# A nanobody against a DUF2442 protein, position by position

The target was a DUF2442 domain-containing protein from Actinomycetes. The site faced by the nanobody combined short stretches of strand, the loops around them and the edge of a helix.

Target sequence: MPLQHGAYVPNALLGRLVGFRLYSVEFVMDYVQLRFDGPTDDMPVLNCDVFPVVETPTSLIAPGQVGYADALRAFIPGHVVATVEETGRGLRIEFDEGAICLHPKVDEVLGPEIALLSGFRDGRCMCWRPGEESFEDLV

Starting nanobody: EVQLVESGGGLVQPGRSLTLSCAASGFSITDYLVGWYRQAPGKQRELVAAISSVAISYADSVKGRFTISRDNAKNSIYLQMNSLRPEDTALYYCAALDLTGRYDDYWGQGTQVTVSS

Co-folded model of the target and the binder:
């Protein structure tokens, strides 16, 4: 059944992270939480149910590679300068010198969800799932 | 000392345009994520547009209508606001956020934009 009002708008919620500071990276069992603070009262959290890839100026560092945790930690306490959300690229959070990229392969998605962004005071949140929205290219 | 001074706000009719300016002194904007935030009465402050040496970003609600730019020689940031709507009514703040997050962020005092008949 097609939607009656408006289409899903990629990057509408993710783009609200621009200007926020990554202040915490938390490895929680088999997922990662990225916590932000910044210029508003919002306290956004991106739960990554699949571990993201880290882009540095010189390399891509995948989960399980030596230095992965250090690569994520290096973004603290940088501000998000841009975000990208689109089919075929997934979610991309850009900092001055690198990015956190969430675009798993289909065999890396072991549960019903890829990511959840929440923590905005207006109650808006977004859950990304394989086969839907900006991840419709998976499955 | 460090200052961000906004100007260009005012009362305008829907559909019209305004240009906001922000002059920075005491630091160079090239090392900052600089931009515009707005706060309407009873609402939270929200990002409107931001610019750094590597990227420009817009809130979804203003995309296609607003254009942010900067002039490094004048150490100034601009917001061209076209096709203004009543919901754009807010106090607009200029901000400079340190890219590394290790130094202070700076804020202006705000300039009022009111869009009404």

All structures and effects on binding described here were computed, and none was measured. Residues are numbered sequentially along each chain, without an antibody numbering scheme.

In the starting model, the binder's CDR3 met the target strand at His79, while CDR2 lay against the target's Val18 and Val81. The framework also took part: Tyr37 and Trp107 rested on the target's Pro39, Leu47 on its Val18, Asp60 on its Ala12 and Gln44 on its Arg121. Each mutant was ranked against the baseline, meaning the best design up to that point.

## CDR2 at the target's Val81

The predicted effect of A55V was much weaker binding. The binder's Ala55, in CDR2, had sat against the target's Val81, and with valine there the nanobody could not be placed reliably. A branched side chain may have been too bulky where a methyl group already reached the target.

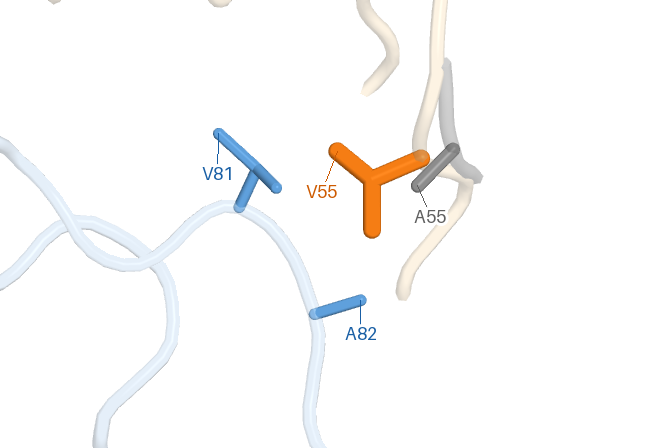
A55V overlaid on the baseline pose, with the old side chain in gray, the new one in orange and the target's Val81 and Ala82 in blue. Dashes in these pictures mark polar contacts in a single prediction; some don't hold up in repeat predictions, and the text doesn't count them.

## CDR3 and CDR2 along the target's strands

The binder bearing D105Y was predicted to underperform the baseline. Its Asp105, in CDR3, had only grazed the target's His79, and the tyrosine mutant had no dependable pose. So light a contact explained little, though a large ring may have been hard to accommodate.

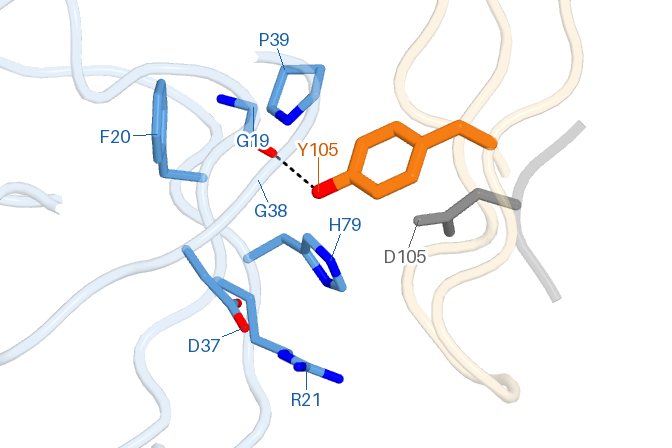
D105Y among target residues including Gly19, Arg21, Pro39 and His79.

In the D98L mutant, modelled recognition of the target was far poorer. Asp98 of CDR3 had hydrogen-bonded to the target's His79 through its backbone, and the mutant's placement was uncertain. Leucine offers the same backbone groups, so the cost was probably indirect, perhaps through the shape of the loop.

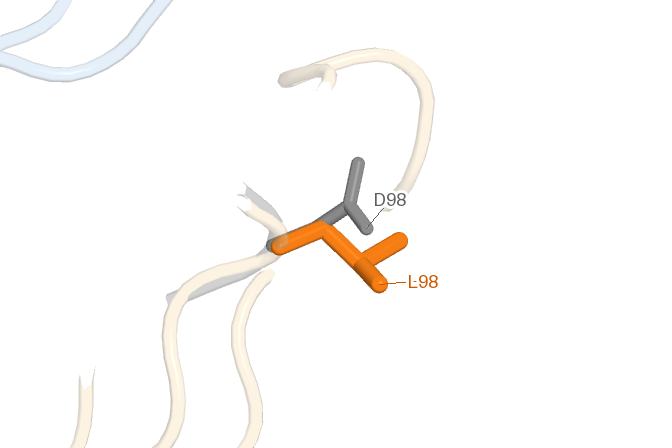
D98L, with no target residue near enough to be drawn.

Per the model, binding after S57L and L97A together fell far below the baseline. Ser57 of CDR2 had touched the target's Val18 and hydrogen-bonded to the backbone of its Val81, while Leu97 of CDR3 had covered its Gly19 and His79. No trustworthy pose emerged, and the loss of a hydroxyl could not be separated from the loss of hydrophobic bulk.

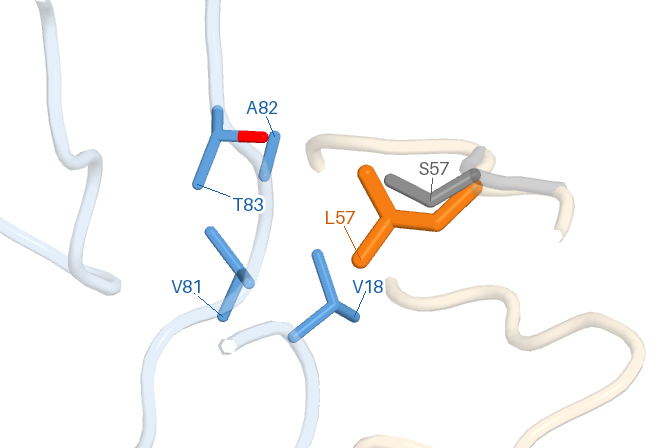
S57L overlaid on the baseline pose, beside the target's Val18, Val81, Ala82 and Thr83.

S57V alone was a large predicted loss for binding, again with no settled pose. Valine cannot make the hydrogen bond that the binder's Ser57 had offered the backbone of the target's Val81. Despite its hydrophobic neighbours, this position seemed to suit a small, polar side chain.

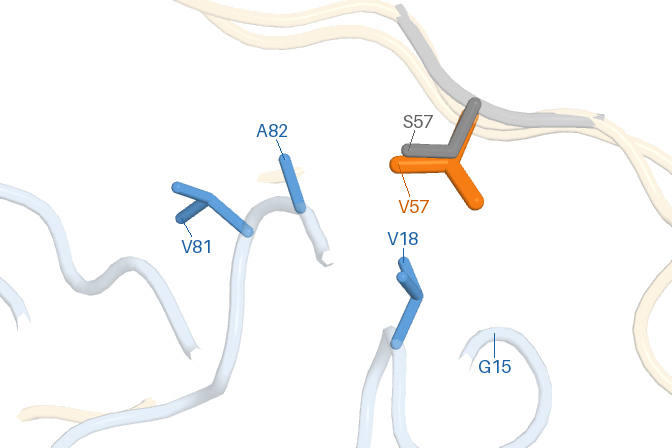
S57V overlaid on the baseline pose, near the target's Gly15, Val18, Val81 and Ala82.

The binder with L99H and D105Y was a weaker predicted hit than the baseline. Leu99 of CDR3 had paired backbone to backbone with the target's His79 and leaned on its Asp96, while the binder's Asp105 had brushed His79. Neither new residue could be located with confidence. Since D105Y had already ranked lower alone, the histidine's share was unclear.

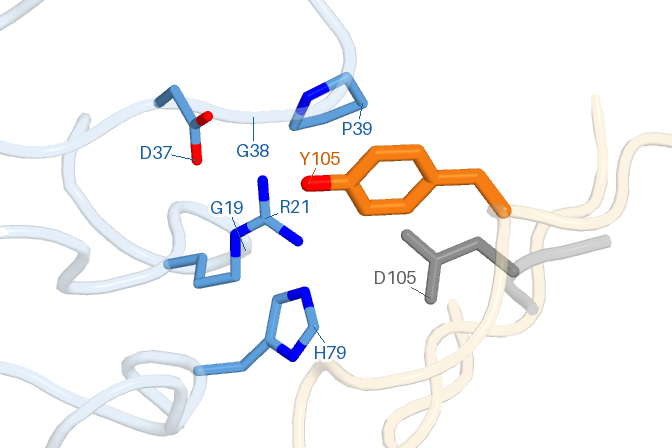
D105Y from the double mutant, with target residues including Gly19, Asp37, Pro39 and His79.

## The edge of CDR2

The computed effect of V54T was stronger binding. Val54 of CDR2 had skimmed the target's Val81 and Asp96, and threonine kept only the light touch on Val81. The contacts did not explain the gain, though a hydroxyl on a side chain of similar shape may have suited the rim of the interface. V54T was carried forward into the baseline.

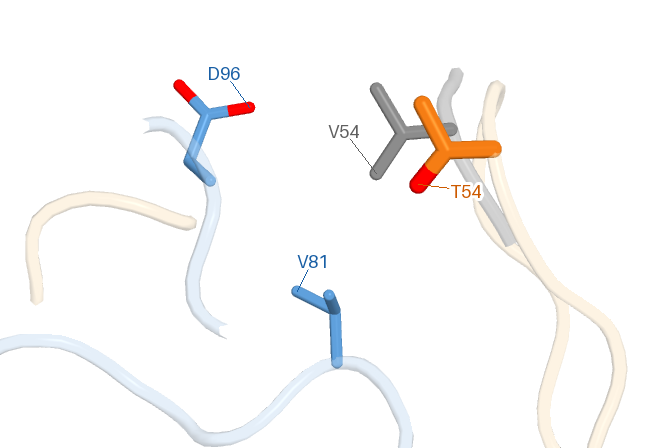
V54T beside the target's Val81 and Asp96.

## CDR3 around the target's His79

The binder bearing D98L, now alongside Thr54, was computed to underperform the baseline. This time Leu98 kept the backbone hydrogen bond to the target's His79, and the binder's Leu33 gained contact with the target's Val81. Keeping that bond was apparently not enough, which suggested that the side chain mattered in some other way.

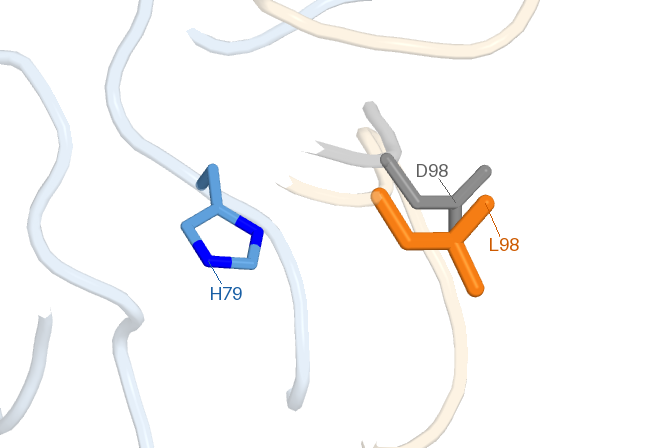
D98L next to the target's His79.

In the G101Q mutant, predicted recognition was poorer. Gly101 of CDR3 had lain lightly against the target's Arg21, Pro77, Gly78 and His79. Glutamine pressed more closely on Pro77 and Gly78, but the binder's Leu99 lost its backbone bond to His79. The added side chain may have pushed the loop out of register.

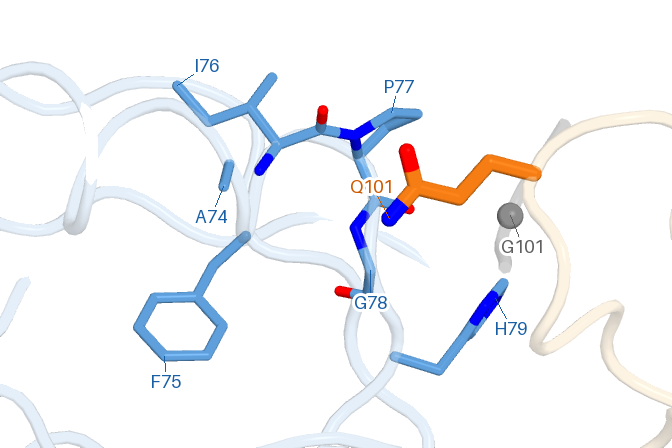
G101Q beside the target segment from Ala74 to His79.

Per the model, binding after D98S and D105L moved sharply downward. Both CDR3 aspartates had been next to the target's His79, the first bonded through its backbone and the second just within reach. The mutant found no convincing pose, and neither change could be blamed separately.

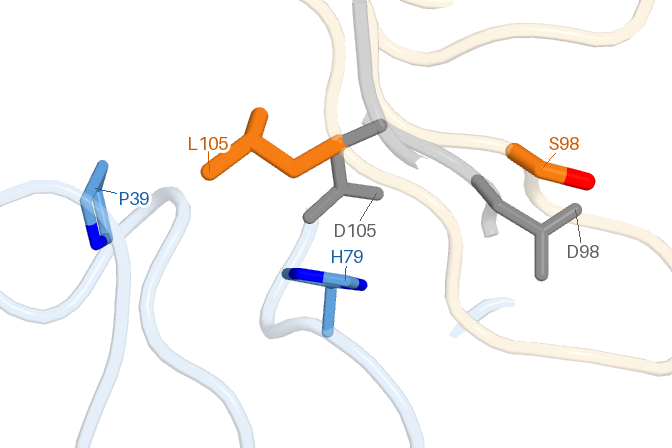
D98S and D105L overlaid on the baseline pose, with the target's Pro39 and His79.

L97I was a large computed loss for binding. The binder's Leu97 had lain over the target's Gly19 and His79, whereas the isoleucine mutant could not be positioned reliably. Glycine leaves a backbone surface open to close packing, and moving the branch nearer the binder's main chain probably spoiled that fit.

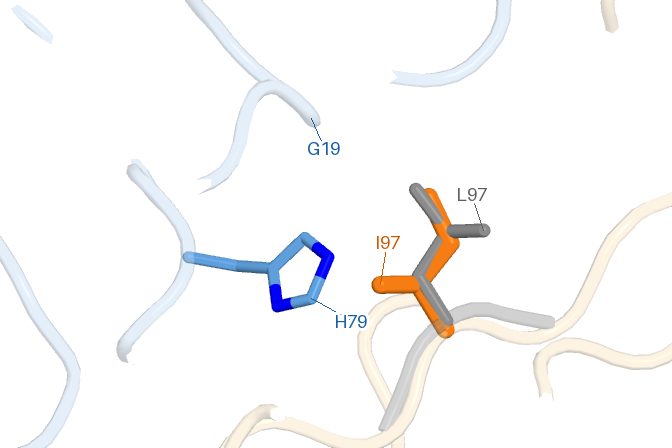
L97I with the target's Gly19 and His79.

The binder with L99R was a far weaker predicted hit than the baseline. Yet Arg99 kept the backbone bond to the target's His79, lay against its Val81 and Asp96, and formed a salt bridge with that aspartate. These contacts did not account for the result; possibly the salt bridge failed to repay the cost of taking a flexible, charged group out of water.

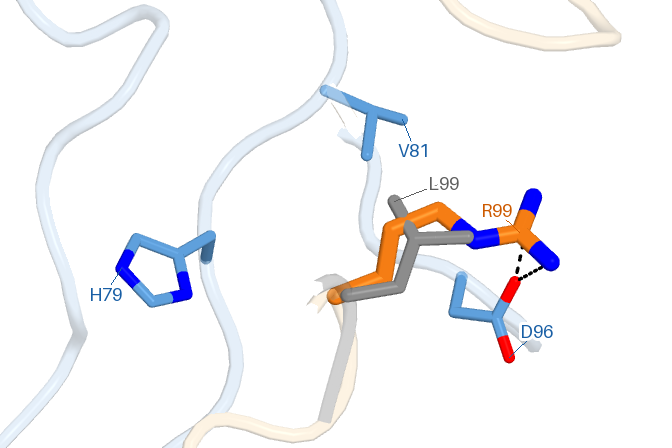
L99R with the target's His79, Val81 and Asp96.

The expected effect of T100G was weaker binding. At this CDR3 position, threonine and glycine alike made only glancing contact with the target's Pro77 and Gly78. With the contacts unchanged, a floppier loop was one plausible cause.

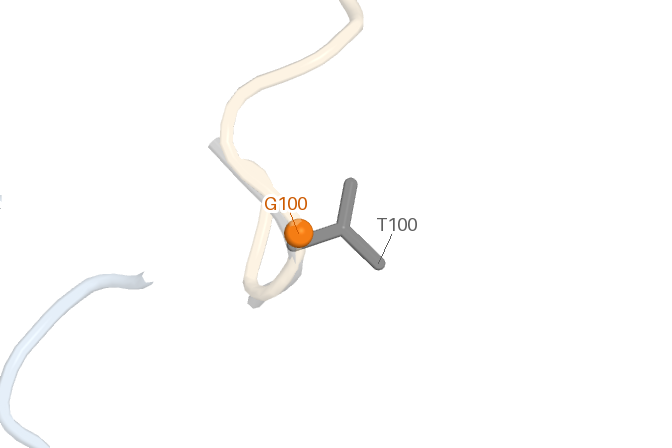
T100G, with no target residue close enough to appear.

The binder bearing D105E was expected to underperform the baseline by a wide margin. The faint contact between its Asp105 and the target's His79 gave way to an unresolved pose. Glutamate keeps the charge and adds one methylene, so length seemed to matter here.

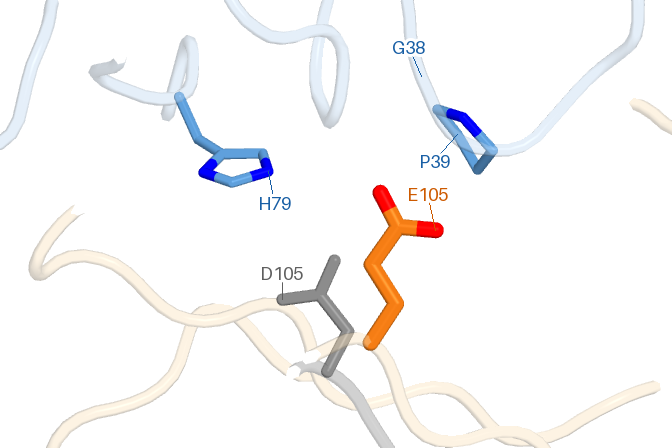
D105E near the target's Gly38, Pro39 and His79.

In the D105R mutant, modelled recognition was far poorer. Where aspartate had just reached the target's His79, arginine hydrogen-bonded to the backbone of the target's Gly19 and rested on its Pro39. Meanwhile the binder's Asp98 and Leu99 both lost their backbone bonds to His79, so the new contacts appeared to come at the expense of more valuable ones.

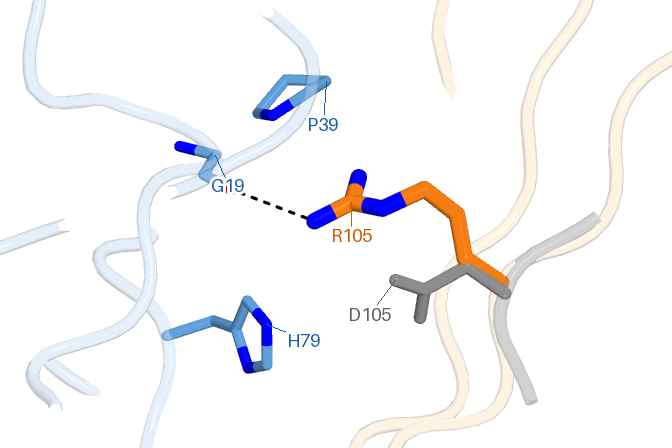
D105R with the target's Gly19, Pro39 and His79.

## CDR1

Per the model, binding after D31N and V34T moved upward from the baseline. Neither CDR1 position touched the target steadily before or after, but the binder's Leu33, lying between them, came to rest on the target's Val81. Removing a charge and adding a hydroxyl may have adjusted the loop, although neither change was tested alone. Both joined V54T in the baseline.

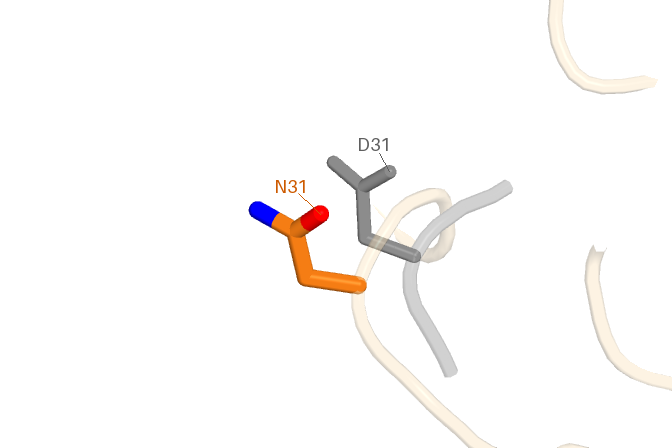
D31N, with no target residue within drawing range.

## CDR2 and CDR3 across the target's Val18 and His79

S57F with L97Q was a large predicted loss for binding. The binder's Ser57 had engaged the target's Val18 and Val81, and its Leu97 the target's Gly19 and His79, but the mutant had no credible pose. Either a ring replacing a small hydroxyl side chain or an amide replacing a hydrophobic one could have been responsible.

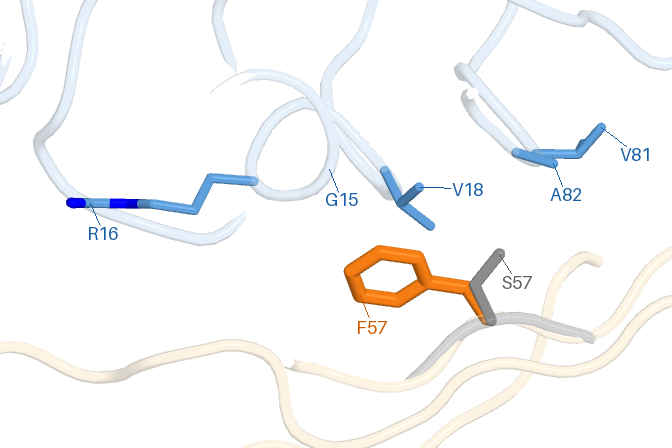
S57F overlaid on the baseline pose, among target residues including Arg16, Val18 and Val81.

The binder with D98H was a stronger predicted hit than the baseline, and the change was kept. His98 retained the backbone bond to the target's His79, and the binder's Asp105 now hydrogen-bonded to His79 too. In the framework, Tyr37 gained contact with the target's Thr40, and Asp60 regained its starting contact with the target's Ala12. In exchange, the binder's Ala55 came off the target's Val81, and Ser57 lost its bond to that residue's backbone. Histidine seemed to act by reseating the nanobody, since it gained no contact of its own.

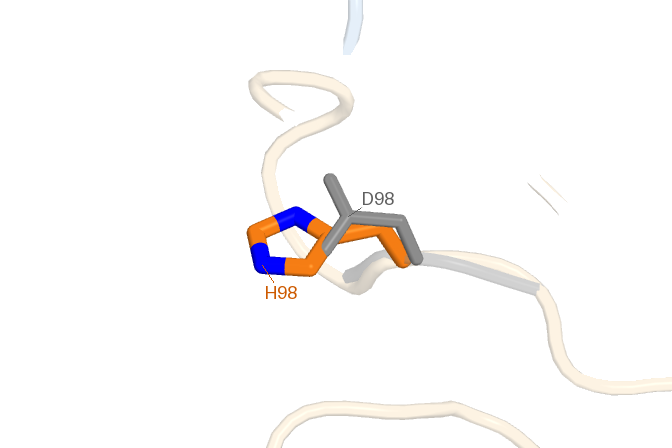
D98H, with no target residue near enough to be shown.

## The interface as a whole

The best design of the series carried D31N, V34T, V54T and D98H. Its predicted binding ranked far above that of the start, and its interface was modelled with confidence.

Final nanobody: EVQLVESGGGLVQPGRSLTLSCAASGFSITNYLTGWYRQAPGKQRELVAAISSTAISYADSVKGRFTISRDNAKNSIYLQMNSLRPEDTALYYCAALHLTGRYDDYWGQGTQVTVSS

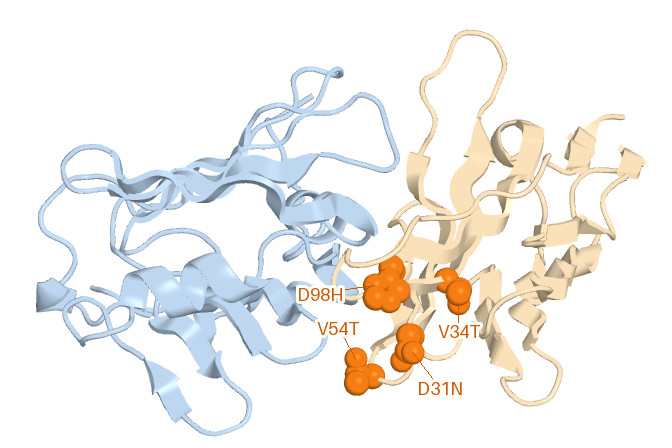
The whole final complex, with the target in pale blue, the binder in pale orange and the side chains that differ from the start as orange spheres.

Above all, the predictions favored a CDR3 that held the target's His79 through the backbone of binder residues 98 and 99. They preferred leucine at 97 over the target's Gly19, histidine at 98, leucine at 99 against the target's Asp96, and a short aspartate at 105. Within that loop, Thr100 and Gly101 each ranked above the one alternative tried.

Around this core, the predictions favored small side chains in CDR2, with threonine at 54, alanine at 55 and serine at 57, and a CDR1 that brought Leu33 onto the target's Val81. The framework, which was never varied, completed the interface: Tyr37 and Trp107 lay on the target's Pro39, Leu47 on its Val18 and Asp60 on its Ala12, while Gln44 hydrogen-bonded to its Asp42.

The predictions argued against extra bulk at binder positions 55, 57 and 105, isoleucine at 97, leucine at 98 and arginine at 99. They also disfavored longer side chains that gained contacts while CDR3 lost its backbone bonds to the target's His79.